The surface covered by this nanobody, on a bacterial protein containing a type I restriction enzyme R protein N-terminal domain, was assembled from helices, strands and loops, and mixed hydrophobic residues with many acidic ones.

The target sequence was: MTKSHRPPILKPDETYTFRKYFELRFAPADILQELGVNLTRGTIDWPVSNNQISRLIDLKERLEEAMQRVSLTSEAARREVLIAPILLEVAHITESKINIEYPIEINQFLRGDLDYYLQSQHQVLVVEAKHADLTRGFTQLAVELIALDQWVEGDEPILYGAVTTGDIWQFGSFQRENKLITQDLMLYRVPTDLEMLMQILVGILT

The starting nanobody was: DVQLQASGGGSVQAGGSLRLSCVASQNILSFNSMGWYRQVPGSQRERVALIFARFTFYAGSVEGRFTISRDNAKNSIYLQMNNLKPEDSAVYYCRAHRRKSYWGQGTQVTVSS

Co-folded model of the target and the binder:
Amino acid sequence: MTKSHRPPILKPDETYTFRKYFELRFAPADILQELGVNLTRGTIDWPVSNNQISRLIDLKERLEEAMQRVSLTSEAARREVLIAPILLEVAHITESKINIEYPIEINQFLRGDLDYYLQSQHQVLVVEAKHADLTRGFTQLAVELIALDQWVEGDEPILYGAVTTGDIWQFGSFQRENKLITQDLMLYRVPTDLEMLMQILVGILT
Amino acid sequence: DVQLQASGGGSVQAGGSLRLSCVASQNILSFNSMGWYRQVPGSQRERVALIFARFTFYAGSVEGRFTISRDNAKNSIYLQMNNLKPEDSAVYYCRAHRRKSYWGQGTQVTVSS
């Protein structure tokens, strides 16, 4: 077994919130490896449902109007007018509970608030909002999934999450037993890919 | 099926040492975390020590006195408890986590003044 000889990234005497991982300048794979988890990029097979989304057109029109009328320079604006409407509709369809700013504390390296944490009868979903930089945002999402693995008691083998600016969405999965985060190669654009995005989000929680 | 067997408890005078052992029925590398908790009757179970990835974490009340370790070949974790104090008296439980928490049967530690 070959050991890594790079200097440690995570300092034992420091506390790391989820947000701090966004600010780290190290390769995401190196950060995750210190938490005992590997990272790969690839295609994720989604449990996509064939369910009709009866309010899709109304949602799409609302999102298009928000994009025209709202200044989307802040994370807060994107959360209020792009991300929350999508997640509220997903919660409606899947009968999920939404927790906003959900606190988790596992240890000094795994702590902070989850922007959106959805819970259905069958699965959970974490959504992390950023105004920009989904590459660094994915590192934070991955760490949140690692923390969620320690937090969620259940037999589900895979945890899912997304990082999003509201108009662009990228998914990730955490295979719990393999200790493997997969970063999805696909990006989903709102409103262009809204139907597929909704089918994926609903499929995860169904 | 995950079974955890904790042992090594007993009675000791203040200032003494004990070593707890916890043997798992499965490969301990398959767990995402393992640790030791303790409970005094009428109180909530308190985390004492945790192994997560390459890191160890301790409750403030035991830091510097207790050391958690693991032996992969024996599928075991240990808690070395030095300079024991009467307030360390409790039932100690080992825990392993892989999607769910698995708990061992407790082992009693009693520290007399």

All structures and binding outcomes here came from prediction, and none from measurement. Residues are numbered sequentially along each chain, without an antibody numbering scheme. The binder's CDR1 lay against target D149, Q150 and K179, its CDR2 covered L10, E34, L35 and N107 to L110, and its CDR3 reached E153 to D155, R176 and E177. Each mutant was built on and compared with the reference, the best design up to that point.

The first mutant carried R95V, replacing a CDR3 arginine that only grazed target Q150 and E153. It was a poorer predicted binder and was discarded. The valine made no stable contact, and hydrogen bonds from binder S33 and R47 disappeared, so the arginine may have supported the surrounding interface or supplied useful charge near E153.

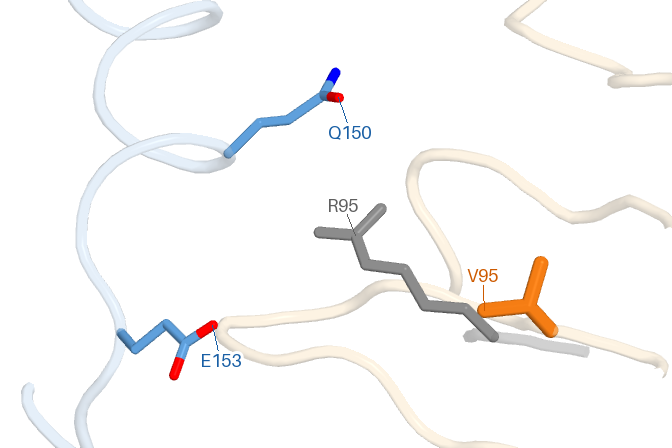
R95V beside target Q150 and E153, with the old side chain in gray, the new one in orange and target residues in blue. Here and below, any dashes link polar atoms that lie close in one sampled model; the text counts only contacts that most of the models share.

R99K altered a CDR3 residue that formed a salt bridge with target E177, hydrogen-bonded to G154, D155 and R176, and rested against D155, R176 and E177. This mutant was a better predicted binder and became the reference. Lysine reproduced all of these interactions, so the contacts did not explain the gain.

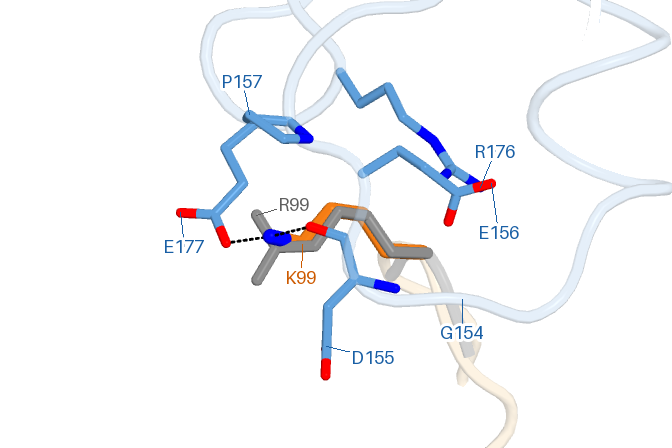
R99K among target G154 to P157, R176 and E177.

The neighbouring binder residue, K100, lay against target G154 and paired with the charge of D155. K100S gave a poorer predicted binder, and the lysine stayed. Serine only brushed the loop, probably because it lacked both the reach and the charge to engage D155.

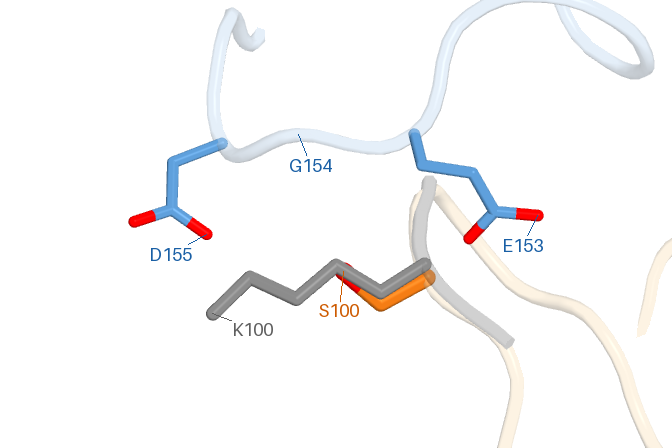
K100S next to target E153, G154 and D155.

K99W and K100D together replaced the two lysines that bridged to target E177 and D155. The result was a far poorer predicted binder, which could not be placed on the target with confidence. Removing two positive charges and adding a negative one plausibly clashed with this acidic surface, although the effect of the bulky tryptophan could not be separated out.

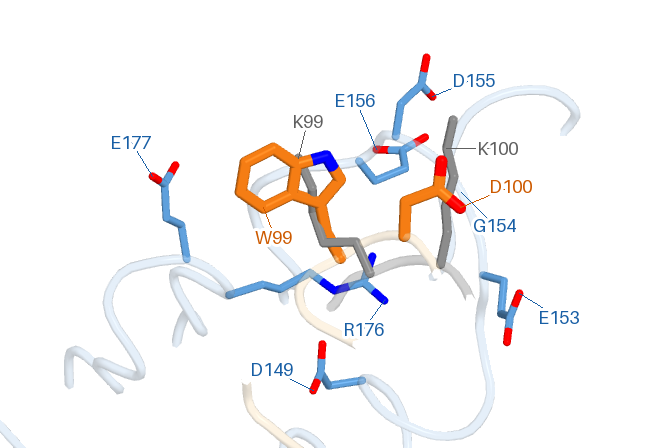
K99W and K100D with target D149, E153 to E156, R176 and E177.

In CDR2, F55E changed a phenylalanine whose ring sat against target L10 and F109. This too was a far poorer predicted binder. No reliable bound arrangement emerged, as might be expected when a carboxylate is offered to two hydrophobic side chains.

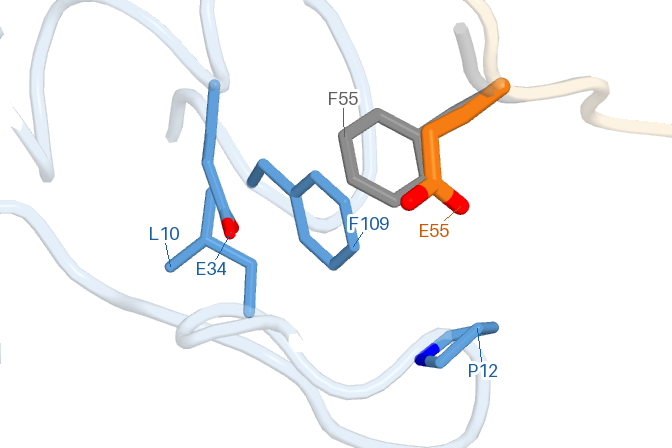
F55E, overlaid on the reference pose, near target L10, P12, E34 and F109.

F55K put the opposite charge in place of the same ring, facing target L10 and F109. Predicted binding was again far poorer, and the position of the nanobody was uncertain. The failure of both charges suggested that lost hydrophobic packing mattered more than the sign of the charge.

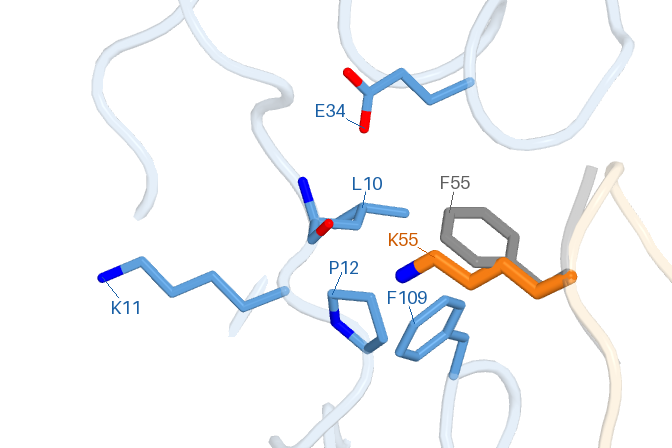
F55K, overlaid on the reference pose, near target L10, K11, P12, E34 and F109.

With F55L, the aromatic partner of target L10 and F109 became a smaller aliphatic residue. The mutant was a far poorer predicted binder, with no dependable pose, and F55 was retained. Hydrophobicity alone therefore seemed insufficient, and the site probably needed the size or flat face of the ring.

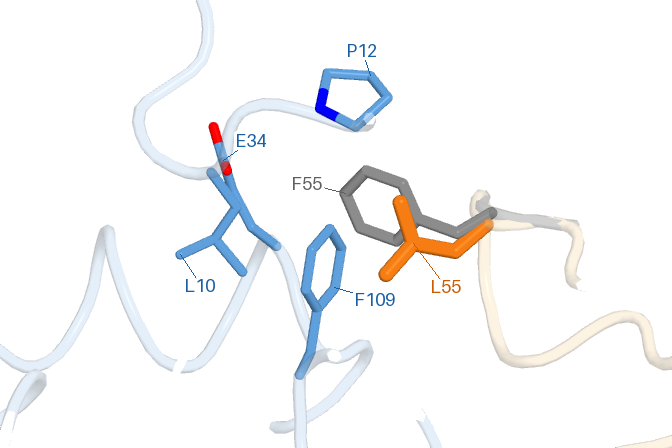
F55L, overlaid on the reference pose, near target L10, P12, E34 and F109.

The next mutant combined R54W in CDR2 with R98F in CDR3. Binder R54 had touched target P8 and formed a salt bridge with E34, while R98 had leaned on E177. The pair made a far poorer predicted binder and was dropped. W54 still touched E34, and F98 touched R176 and E177, but the salt bridge to E34 was gone, as were those from binder K99 to E177 and from R95 to E153, which the reference had by then acquired. Aromatic packing apparently did not replace charge pairing, though neither edit could be blamed alone.

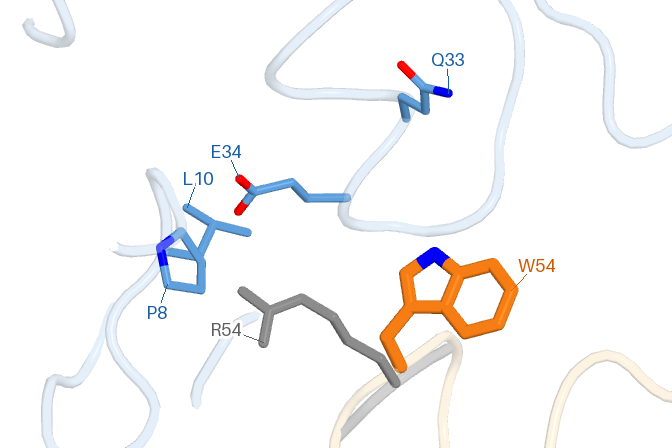
R54W with target P8, L10, Q33 and E34.

F57I, at a CDR2 ring lying over target N107, Q108 and F109, was paired with K99R, which restored the original residue opposite E177. Predicted binding was essentially unchanged, and the reference stood. I57 kept contact with N107 and F109, and R99 kept the salt bridge, while a few other contacts came and went. Isoleucine thus appeared tolerable, although the two edits may have offset each other.

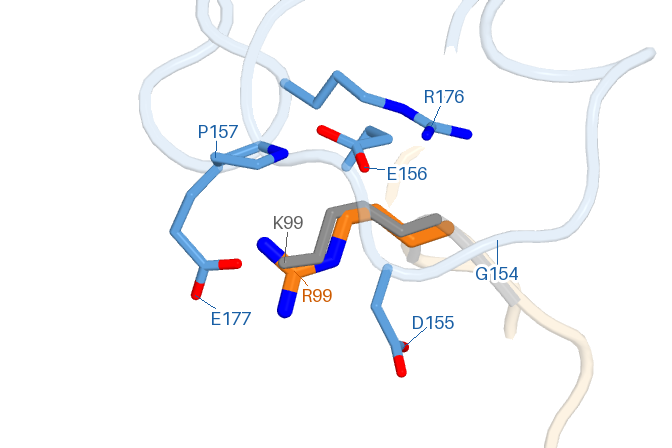
K99R among target G154 to P157, R176 and E177.

F52Y added a hydroxyl to a CDR2 ring nestled against target L35, L110 and Q150. A far poorer predicted binder resulted, and the edit was rejected. The tyrosine contacted F109 instead, and CDR1 lost its hydrogen bonds to target D149 and K179. The largely nonpolar site probably could not accommodate the hydroxyl, displacing the ring and disturbing the adjacent loop.

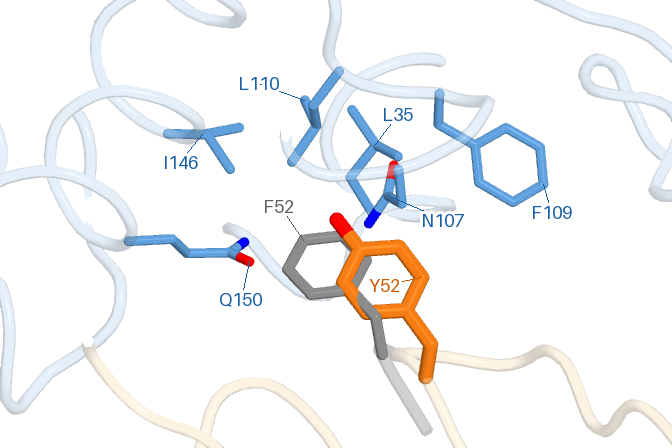
F52Y surrounded by target L35, N107, F109, L110, I146 and Q150.

F57S placed a small polar residue where the binder's ring had covered target N107 to F109. It was a poorer predicted binder and was not kept. Serine retained only a glancing contact with Q108. Together with the apparent tolerance of isoleucine, this pointed to a need for nonpolar bulk, not necessarily aromatic.

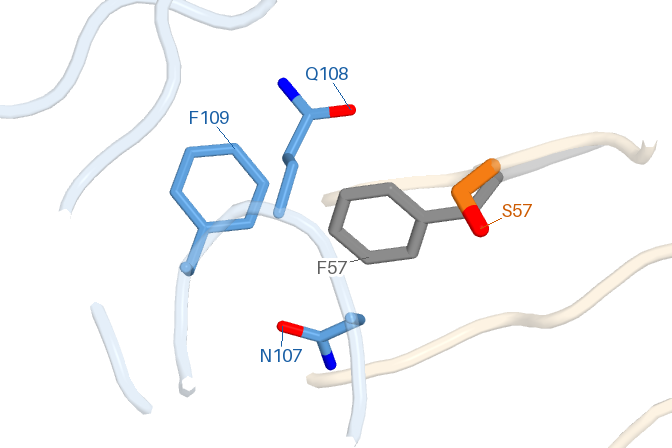
F57S beside target N107, Q108 and F109.

In CDR1, L29M changed a residue that hydrogen-bonded to target K179 through its backbone. The mutant was neither a better nor a poorer predicted binder, so leucine remained. The bond persisted, consistent with an interaction that did not depend on the side chain.

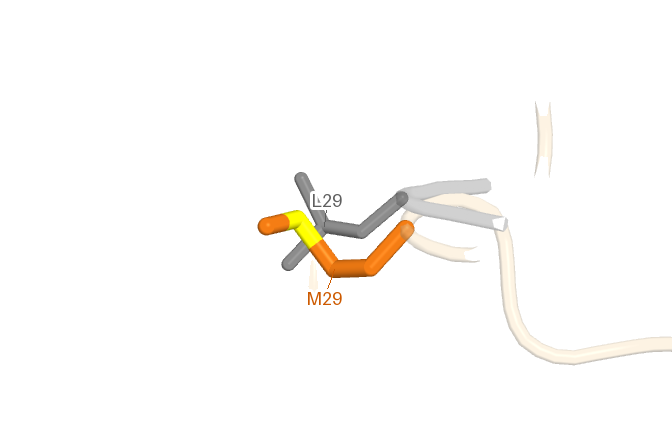
L29M, with no target residue near enough to be drawn.

L29E, at the same backbone contact with target K179, was then combined with K100R, at the lysine that engaged G154 and D155. Together they produced a better predicted binder, and both edits entered the reference. E29 kept the backbone bond, while R100 touched G154 and preserved the salt bridge to D155. Glutamate may have complemented K179 at a distance, or arginine may have paired better with D155, but no new contact appeared and neither edit was tested alone.

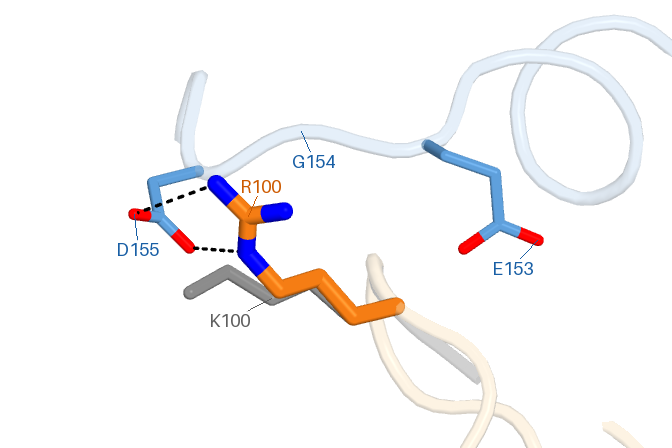
K100R next to target E153, G154 and D155.

L50Y enlarged a CDR2 residue that scarcely reached target I106 and N107. The mutant proved a better predicted binder and took over as the reference. Tyrosine lay against N107 and hydrogen-bonded both to that residue and to the backbone of I106. Its length and hydroxyl probably allowed it to reach polar groups that leucine had left unused.

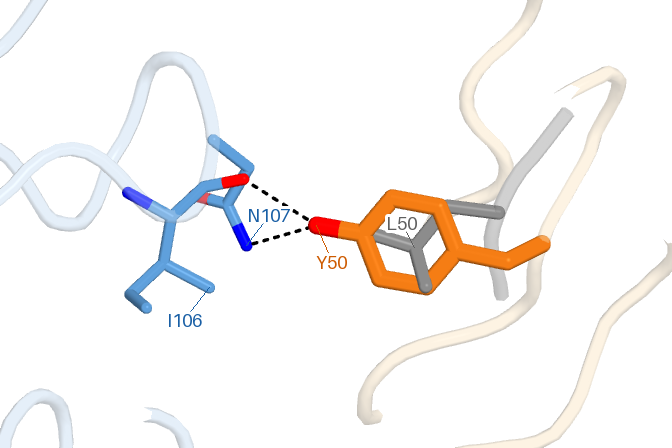
L50Y beside target I106 and N107.

S33T added a methyl group to the CDR1 serine that hydrogen-bonded to target Q150. Predicted binding was poorer, and serine was kept. Threonine preserved that bond, but binder Y50 lost its hydrogen bond to N107, F52 its contact with Q150 and F55 its contact with L10. The branched side chain may have nudged CDR2 out of position.

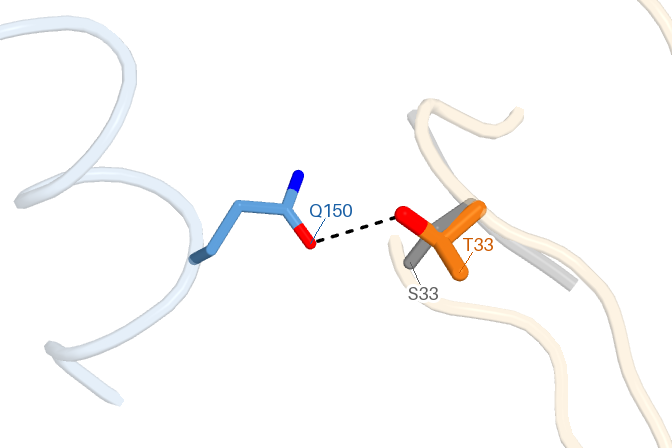
S33T facing target Q150.

R95D reversed the charge of the CDR3 arginine, which in this reference formed a salt bridge with target E153. This was a far poorer predicted binder and was set aside. Aspartate found no lasting partner, binder R100 lost its packing against D155, and S101 lost its backbone bond to E153. Repulsion from the acidic loop would fit a larger penalty than that of neutral valine, although the two edits were made on different references.

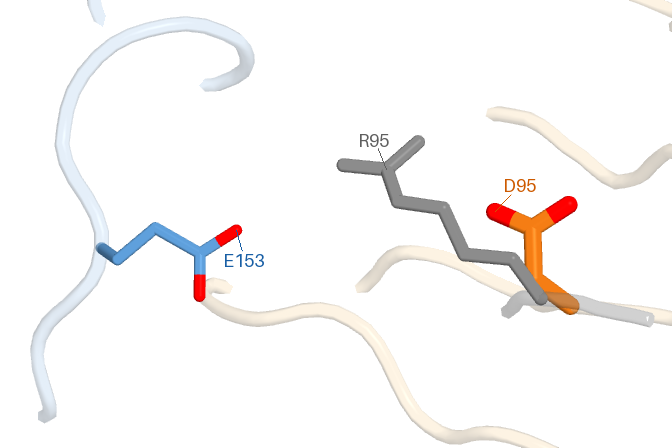
R95D facing target E153.

The best design overall carried L29E, L50Y, R99K and K100R. It was a far better predicted binder than the starting nanobody, and its interface was modelled with confidence.

Its sequence was: DVQLQASGGGSVQAGGSLRLSCVASQNIESFNSMGWYRQVPGSQRERVAYIFARFTFYAGSVEGRFTISRDNAKNSIYLQMNNLKPEDSAVYYCRAHRKRSYWGQGTQVTVSS

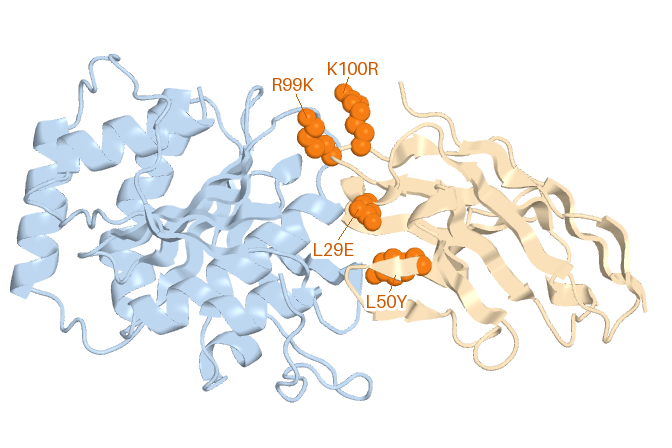
The final complex, with the target in pale blue, the binder in pale orange and the side chains that differ from the start as orange spheres.

For this target, the predictions favored a binder with an aromatic CDR2 and a positively charged CDR3. In CDR2, that meant phenylalanine at position 52 against target L35 and L110, phenylalanine at 55 against L10 and F109, a bulky nonpolar residue at 57, and tyrosine at 50 to hydrogen-bond with I106 and N107. In CDR3, it meant arginine at 95 for target E153, lysine in preference to arginine at 99 for E177, and a basic residue at 100 for D155, where arginine did best when accompanied by E29. Binder R54 supplied a further salt bridge to E34, and CDR1 contributed hydrogen bonds through its backbone, N32 and a small serine at 33. The predictions disfavored neutral or acidic replacements for the basic residues, a charge or a leucine at 55, serine at 57, and even one added hydroxyl at 52 or methyl at 33.